# An antibody against an ArsR-type helix-turn-helix protein

An arginine projects from a β-strand in the middle of this site, offering a binder both a positive charge and a long, flat side chain to lie against. Around it are more arginines, a pair of aspartates and some exposed prolines. The target was an HTH ArsR-type domain-containing protein from Actinomycetes, possibly a single domain of it, and the binder was an antibody Fv. All structures and outcomes described here were predicted by a model, and none was measured in an experiment.

Target sequence: MSDGALWSALADPHRRAIVALLLERPRPVGEIVEACGLSQPSTSKHLKVLREAGLVRVRQDAQRRVYALDPAPIAELDAWLAPYRKLWNRSLDALGRRLDETAPDDPEED

Starting Fv: VH: QVQLVQSGAEVKKPGASVKVSCKASGYTFTGSYLHWVRQAPGQGLEWMGEIYYYDGKTNYNEKFKSRVTMTRDTSTSTVYMELSSLRSEDTAVYYCARPINFSAMDLWGQGTTVTVSS VL: DIQMTQSPSSLSASVGDRVTITCRASQGIERDLAWYQQKPGKAPKLLIYSASYLHTGVPSRFSGSGSGTDFTFTISSLQPEDIATYYCQQYFTVTSTFGQGTKLEIK

This is the structural model for those sequences.
């Protein structure tokens, strides 16, 4: 995991909104500007931060710049969370066992 | 079970055209790019072009630009690749693929074998 | 177009060996490189994207590194199921290009 670049990039709610837009599909920069409700210069600054963090890629497609989400840093974040999910799942398994001692059916666990 | 399902094998004569389909199963195309890649027998992978499903905009490899047409039908969630003026060297397996970003392709169709022979 | 040159074009190795395949781009492509595995009669399978990121479900014995023009793909301990042809792909430009492939065989 890079030293704080990913976390800093995702700390801003506008940048999280941009990531969510790109999760749906790649978008030309004009669509991102419209959807964000920010000025074009402010949107461009946010996109630069996201690009430098590796969260988005840009491609010149004829007369338009198209942005797409790059899932690599998100996969890195997911891997960072894995030990915490494992800890939480152990707690849920222990609760499930206690409930099973008194209940007819088990809940499904992932 | 998300997958790309391609049309079946084709046998064509030189000079004919072939149109291969690629349909999403288990999801709907919304705005992804779809790529076409071919592989001649015993040869490597060759990128033919892409279509942006959302608006139908295409980018073709210059090698094929005069003979290839890629289209999409939003009502059936299907993309098509048509290659005209077929030659024997067009004998290949043709794949459609979905990228995880613009072009790194994490979901591939099963491939469509096109055989061009006299 | 950006040409991608793989080395070697073929190799044989024993189970347990460290295997290294290289890919060189004719111009800088930053980190916009993927590695694929293809077994006979099957579609290619994505292993690595963005030069070094393992795709979901890919065993940790596979790794990638590099940036710019020089890229390396490594299998840390070769397994029998790794018999395949391996391709690199640049996606820095709209016109994507693949390396010619490296056929890997087990001795």
């Amino acid at each position: 995991m890079s030293d704080g670049a990913l976390w800093s990039a995702l700390a801003d709610p506008h940048r999280r909104a941009i990531v969510a837009l790109l999760l749906e599909r790649p978008r030309p920069v004009g669509e991102i500007v419209e959807a964000c409700g920010l000025s074009q210069p402010s949107t461009s600054k946010h996109l630069k931060v996201l690009r430098e963090a590796g969260l988005v890629r840009v491609r010149q497609d004829a007369q338009r710049r198209v942005y797409a989400l790059d899932p690599a840093p998100i996969a890195e974040l997911d891997a960072w969370l894995a030990p915490y999910r494992k800890l939480w799942n152990r707690s849920l398994d222990a609760l499930g066992r206690r409930l099973d001692e008194t209940a007819p059916d088990d809940p499904e666990e992932d | 079970q998300v997958q790309l399902v391609q049309s079946g094998a084709e046998v064509k004569k030189p000079g004919a055209s072939v149109k291969v389909s690629c349909k999403a199963s288990g999801y709907t195309f919304t705005g992804s790019y779809l790529h076409w890649v071919r592989q001649a027998p015993g040869q490597g992978l060759e990128w033919m072009g892409e279509i942006y499903y959302y608006d139908g905009k295409t980018n073709y490899n210059e090698k094929f630009k005069s003979r290839v047409t890629m289209t999409r039908d939003t009502s059936t969630s299907t993309v098509y690749m048509e290659l005209s003026s077929l030659r024997s060297e067009d004998t290949a397996v043709y794949y459609c693929a979905r990228p995880i970003n613009f072009s790194a392709m994490d979901l591939w169709g099963q491939g469509t074998t096109v055989t061009v022979s006299s | 177009d950006i040409q991608m040159t793989q080395s070697p074009s073929s190799l044989s190795a024993s189970v347990g060996d460290r295997v290294t395949i290289t890919c060189r781009a004719s111009q800088g492509i930053e980190r916009d490189l993927a590695w694929y595995q293809q077994k006979p009669g099957k579609a290619p399978k994505l292993l690595i994207y963005s030069a070094s990121y393992l795709h979901t479900g890919v065993p940790s014995r596979f790794s990638g590194s590099g940036s710019g023009t020089d890229f390396t793909f490594t299998i840390s301990s070769l397994q029998p199921e790794d018999i395949a042809t391996y391709y690199c792909q640049q996606y820095f430009t709209v016109t994507s290009t693949f390396g010619q492939g490296t056929k890997l065989e087990i001795k």

HC and LC mark the antibody's heavy and light chains, each numbered sequentially rather than by an antibody convention. Residues without either prefix belong to the target.

In the starting model, that central arginine, R57, sat among LC D32, LC Y91 and HC F102. CDR-H2 faced R25, P26 and the stretch from R59 to R64, while the light chain reached the helix beginning at P71. Each design was made from the running best and compared with it.

## Around R59

The first design changed E to Y at position 50 of the HC, in CDR-H2. The glutamate had formed a salt bridge with R59, although it also lay near the like charge of D61. Predicted binding was much weaker, and the starting Fv remained the running best. The model could no longer place the antibody with confidence, so the tyrosine's contacts could not be read. Losing the salt bridge, adding a bulky ring, or both may have been responsible.

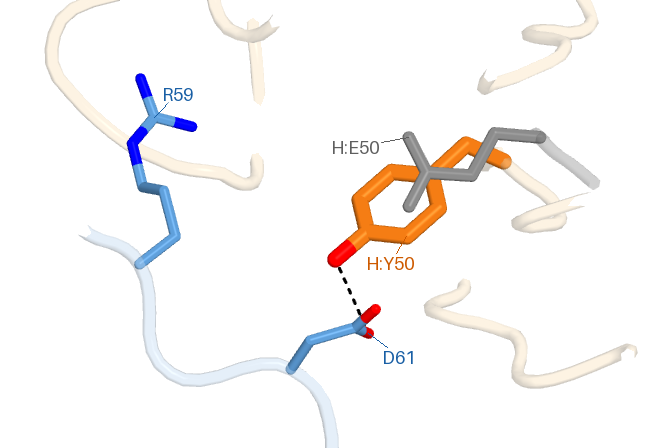
E to Y at HC position 50 beside target R59 and D61, with the old side chain gray, the new one orange and target residues blue. Throughout, dashed lines are the polar contacts of just the one model drawn; the text goes by what most predictions agree on, which may be fewer bonds.

On the light chain, V94 of CDR-L3 rested against the same arginine. Changing V to D at position 94 was predicted to weaken binding greatly, and the substitution was dropped. The aspartate only grazed R59 and Q60 and formed no salt bridge. It probably gave up a useful nonpolar contact while bringing in a charge that is costly to strip of water.

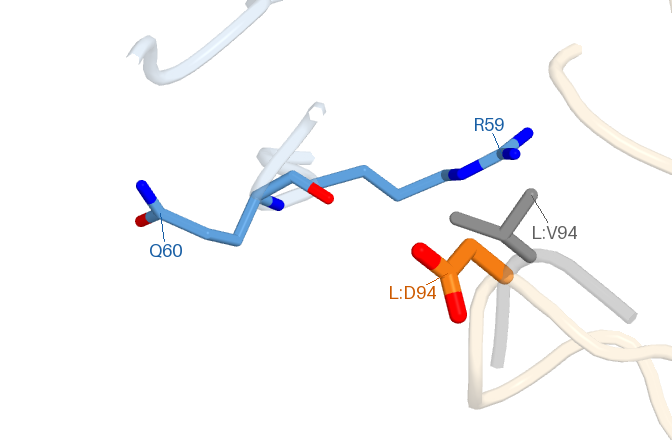
V to D at LC position 94, with target R59 and Q60.

## The light chain at R57 and D70

Next came D to W at position 32 of the LC, in CDR-L1, where the aspartate had made a salt bridge with R57. This design came out ahead in the prediction and became the running best. The tryptophan lay against both R57 and D70. Nearby, LC R31 gained a salt bridge with D70, and the backbone of LC F92 gained a hydrogen bond to R57. An indole offers a broad face to an arginine, and that extra surface, with the neighboring gains, seems to have outweighed the lost ion pair.

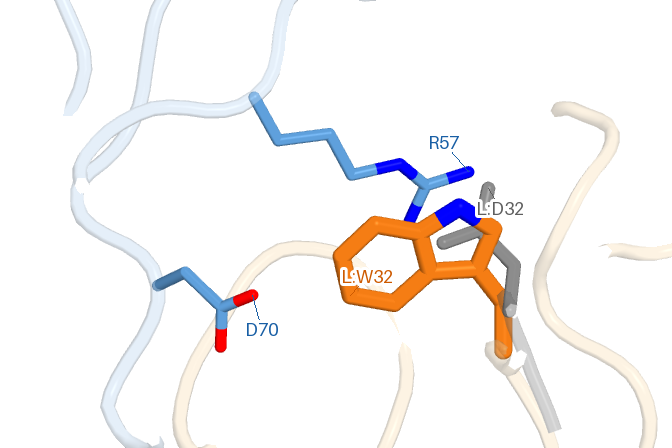
D to W at LC position 32, with target R57 and D70.

Two LC substitutions were then made together, Y to S at position 49 and S to R at position 50. The framework tyrosine had leaned on P71, and the CDR-L2 serine had only brushed D70 and A72. The pair was expected to reduce affinity, and neither was kept. LC R50 did form a salt bridge with D70, but LC S49 had no stable contact. LC R31 and LC W32 both lost their hold on D70, and LC Y53 lost a hydrogen bond to E76. The new bridge apparently displaced existing contacts, though the cost could not be assigned to either substitution alone.

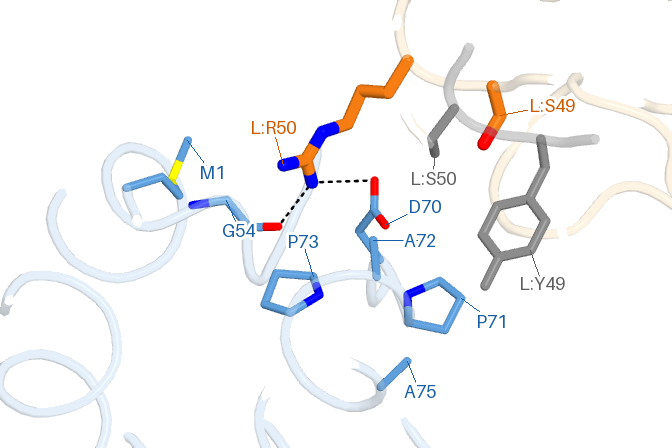
Y to S at LC position 49 and S to R at LC position 50, with target residues including D70, P71 and A72.

## CDR-H3 beside the strand

In CDR-H3, HC N101 made only glancing contact with L69 and P71. With N to G at position 101, predicted binding was stronger, and this became the running best. The glycine itself scarcely reached A68 and L69, and the gains appeared in its neighbors. HC F102 added a backbone hydrogen bond to R57 and contact with V58, while HC S103 settled against P71. HC E50 also no longer sat close to D61. Glycine takes little room and allows unusual backbone angles, which probably let the loop seat more closely.

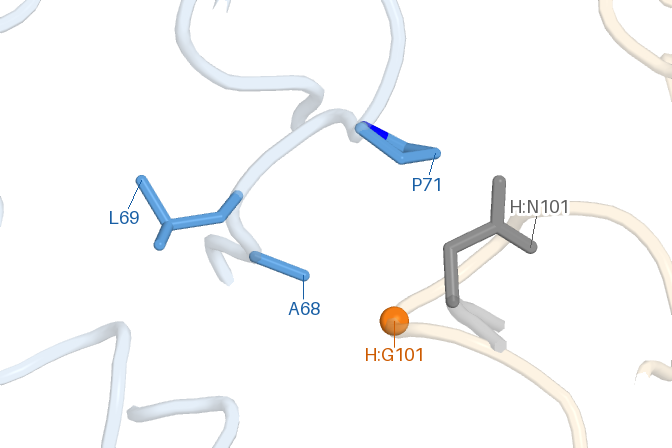
N to G at HC position 101, with target A68, L69 and P71.

## CDR-H2 and its partners

The following design combined Y to P at position 53 with K to R at position 57, both in the HC. The tyrosine had no consistent target contact, and the lysine lay against D61 in a salt bridge. The result was expected to be a stronger binder, and both substitutions were carried forward. HC P53 was likewise out of contact. HC R57 kept the interaction with D61 but came near the like charge of R64, and HC Y52 lost a hydrogen bond to R25. These contacts did not explain the gain. Proline may have stiffened the loop, or arginine may have suited D61 better, but the two were never separated.

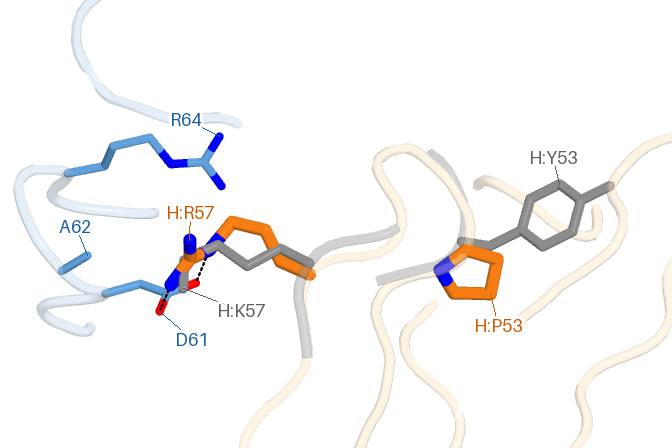
Y to P at HC position 53 and K to R at HC position 57, with target D61, A62 and R64.

Another pairing changed Y to E at position 54 of the HC and W back to D at position 32 of the LC. The tyrosine had lain along R25 and hydrogen-bonded to it, and the tryptophan had covered R57 and D70. This design came out far behind in the prediction and was discarded. HC E54 made no bridge to R25 and sat near the like charge of E31, while LC D32 recovered its bridge with R57. HC Y52 lost contact with P26, and HC F102 lost its backbone hydrogen bond. New contacts from HC Y33 to D61 and from LC Y53 to A75 evidently did not compensate. The earlier result at LC position 32 suggested that the reversal contributed, but the glutamate's share remained unknown.

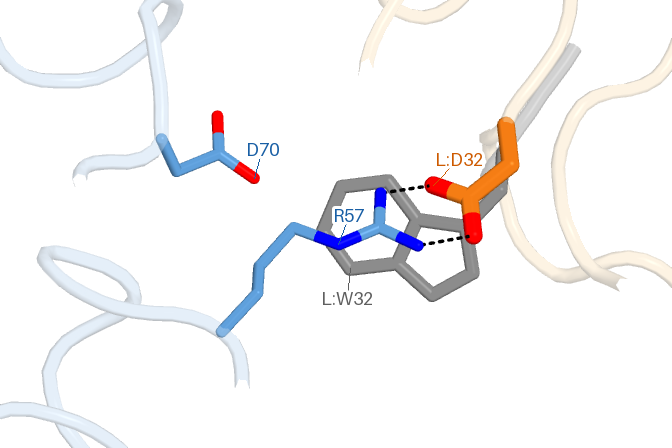
W to D at LC position 32, with target R57 and D70.

## The prolines P71 and P26

HC I100 touched P71, whereas LC R31 by now had no lasting target contact. Changing I to T at position 100 of the HC and R to S at position 31 of the LC left predicted binding about the same, so the running best stood. The threonine still met P71, and the serine stayed out of contact. A smaller β-branched residue seemed sufficient there, and the earlier bridge from LC R31 looked dispensable.

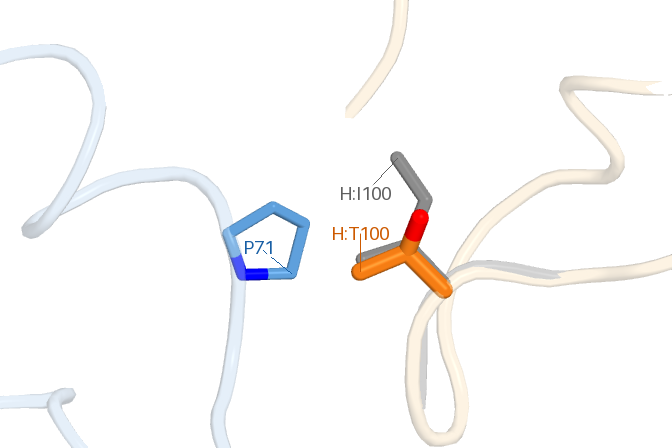
I to T at HC position 100, with target P71.

At the other proline, HC Y52 lay against P26 and hydrogen-bonded to its backbone. The design with Y to F at position 52 came out level in the prediction and was not adopted. Phenylalanine lost the hydrogen bond but contacted both R25 and P26, suggesting that the ring mattered more than the hydroxyl.

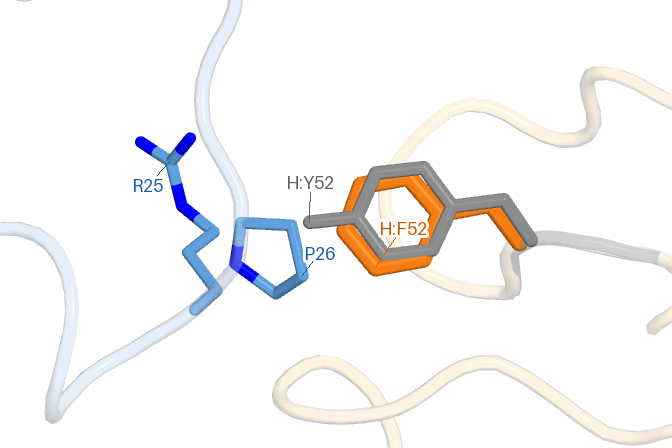
Y to F at HC position 52, with target R25 and P26.

HC S103, which sat against P71, was changed next, from S to H at position 103. This was predicted to weaken binding, and the serine stayed. The histidine touched D70 as well as P71, so the contact list alone did not account for the loss. Its ring may have crowded a loop that needed to lie close to the target.

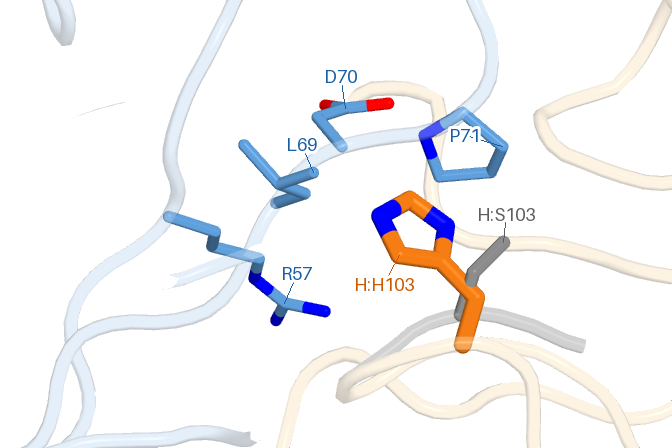
S to H at HC position 103, with target R57, L69, D70 and P71.

## The strand face and the R25 edge

HC F102 spread across R57, V58, R59, V66, Y67 and A68, with its backbone hydrogen-bonded to R57. The design with F to Q at position 102 was expected to be a weaker binder and was set aside. Glutamine kept the backbone bond and added a hydrogen bond to the backbone of V66, and HC N59 gained one to D61. Its packing, however, shrank to R59 and A68. The polar gains apparently could not replace a ring fitted to the strand face.

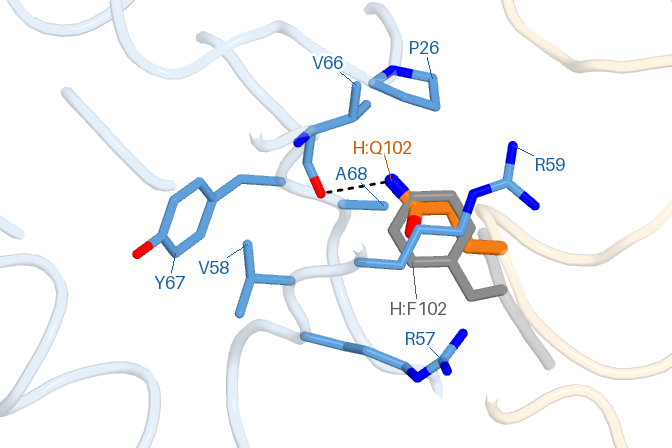
F to Q at HC position 102, with target P26, R57 to R59 and V66 to A68.

At the edge of the site, HC Y54 lay along R25 and hydrogen-bonded to it. Changing Y to H at position 54 was expected to leave affinity essentially unchanged, and the tyrosine was retained. Histidine preserved both interactions, so a smaller polar ring seemed able to do the same job.

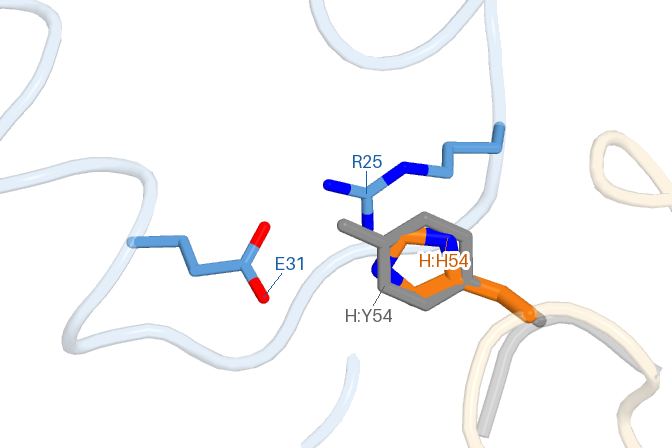
Y to H at HC position 54, with target R25 and E31.

Back in CDR-H3, HC G101 just skimmed A68 and L69. With G to A at position 101, predicted binding was weaker, and the glycine stayed. Alanine made the same faint contacts. Since asparagine had also fared worse than glycine, the likely explanation was that even a methyl group interfered with the loop's shape or approach.

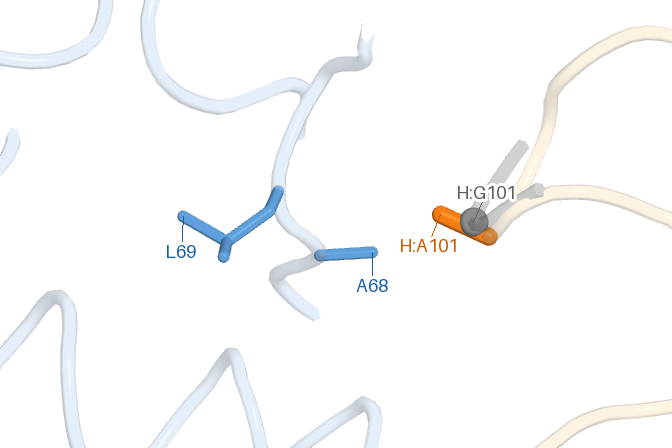
G to A at HC position 101, with target A68 and L69.

The neighboring design changed F to W at position 102 of the HC, replacing the ring that spanned R57 to R59 and V66 to A68. It came out behind in the prediction and was not kept. Tryptophan retained the backbone bond to R57 and reached P26, but lost V58 and Y67. Taken with the glutamine result, this suggested a surface matched to both the size and the nonpolar character of phenylalanine.

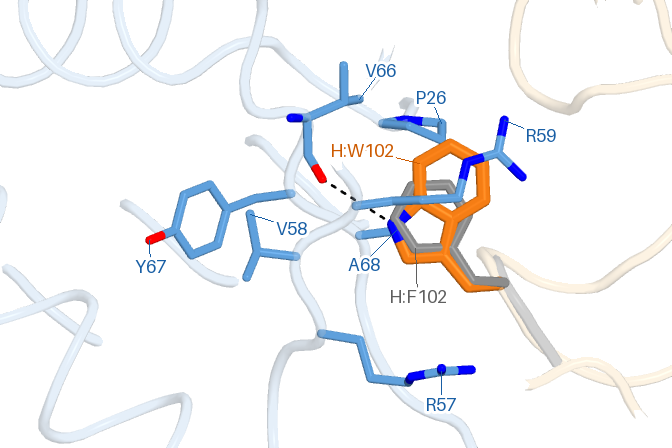
F to W at HC position 102, with target P26, R57 to R59 and V66 to A68.

HC Y54, still stacked and hydrogen-bonded with R25, was then changed from Y to R at position 54. The substitution was expected to reduce affinity and was dropped. The new arginine still lay against R25, but without the hydrogen bond and with two positive charges side by side. With R25 and E31 both nearby, either charge could meet repulsion here, which may be why the neutral rings fared best.

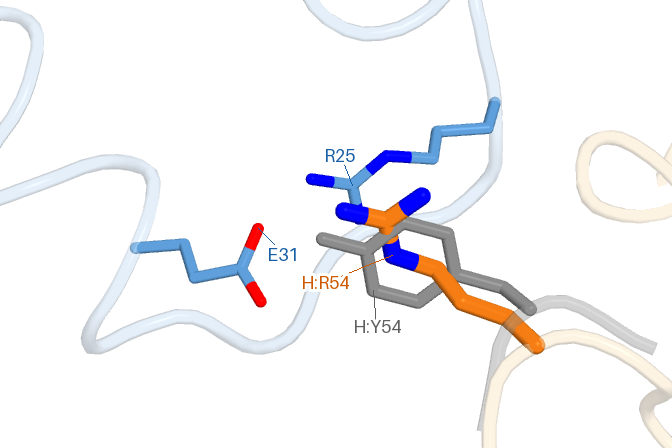
Y to R at HC position 54, with target R25 and E31.

## Around the rim

In CDR-H1, HC T30 was only marginally in contact with R25. After T to S at position 30, predicted binding was about the same, and the running best was unchanged. Serine was equally remote, so the missing methyl group probably had little to do with the target.

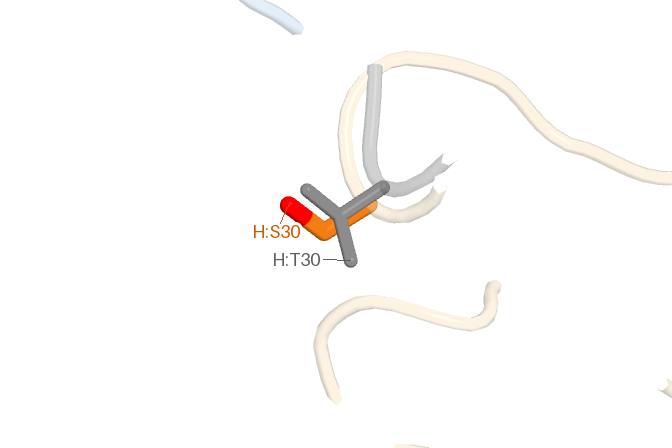
T to S at HC position 30, with no target residue near enough to be drawn.

LC Y49 rested on P71 and A72. The design with Y to F at position 49 was expected to be an equivalent binder and was not taken forward. Phenylalanine kept both contacts, implying that the hydroxyl added little. This was consistent with the earlier loss of contact when serine replaced the ring.

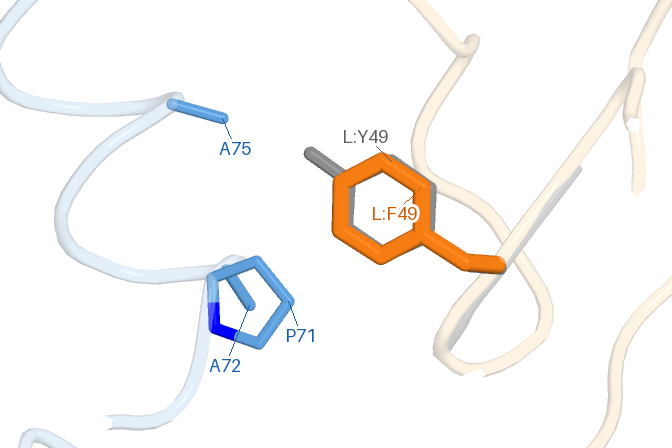
Y to F at LC position 49, with target P71, A72 and A75.

HC N59 had hydrogen-bonded to D61 in the starting model but now only brushed R59 and D61. Changing N to A at position 59 made no clear difference to predicted binding, and the asparagine remained. Alanine had no persistent contact, so the amide had probably been contributing little.

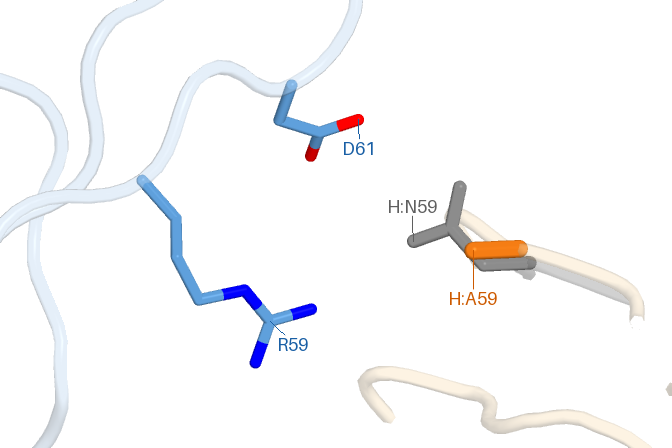
N to A at HC position 59, with target R59 and D61.

## The assembled interface

The best design overall carried D to W at position 32 of the LC and, in the HC, Y to P at position 53, K to R at position 57 and N to G at position 101. It was expected to be a much stronger binder than the starting Fv, and its interface was modelled with confidence.

Final Fv: VH: QVQLVQSGAEVKKPGASVKVSCKASGYTFTGSYLHWVRQAPGQGLEWMGEIYPYDGRTNYNEKFKSRVTMTRDTSTSTVYMELSSLRSEDTAVYYCARPIGFSAMDLWGQGTTVTVSS VL: DIQMTQSPSSLSASVGDRVTITCRASQGIERWLAWYQQKPGKAPKLLIYSASYLHTGVPSRFSGSGSGTDFTFTISSLQPEDIATYYCQQYFTVTSTFGQGTKLEIK

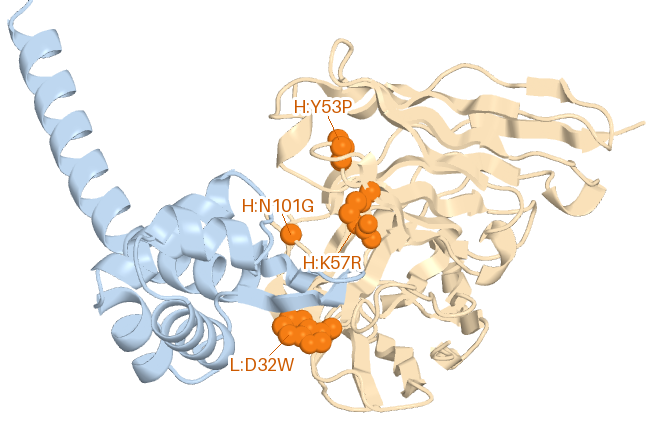
The whole final complex, with the target pale blue, the binder pale orange and the side chains that differ from the start as orange spheres.

## What the target wants

The predictions favored a close fit to the strand face around R57. That meant phenylalanine at HC 102, flanked by glycine at HC 101 and a small serine at HC 103, with tryptophan at LC 32 covering R57 and D70. At R59, they favored glutamate at HC 50 and a nonpolar valine at LC 94. The best model also paired HC D55 with R64 and HC R57 with D61, the latter introduced together with HC P53.

Toward the edges, the predictions were content with neutral rings: tyrosine or phenylalanine at HC 52 against P26 and at LC 49 against P71 and A72, and tyrosine or histidine at HC 54 against R25. They tolerated smaller residues at HC 30, HC 59, HC 100 and LC 31.

They disfavored added bulk at HC 101 to 103, a polar replacement for HC F102, tyrosine in place of HC E50 and a positive charge next to R25. Above all, the many arginines were no invitation to add acids, since the predictions preferred an uncharged, well-packed side chain to aspartate at both LC 32 and LC 94.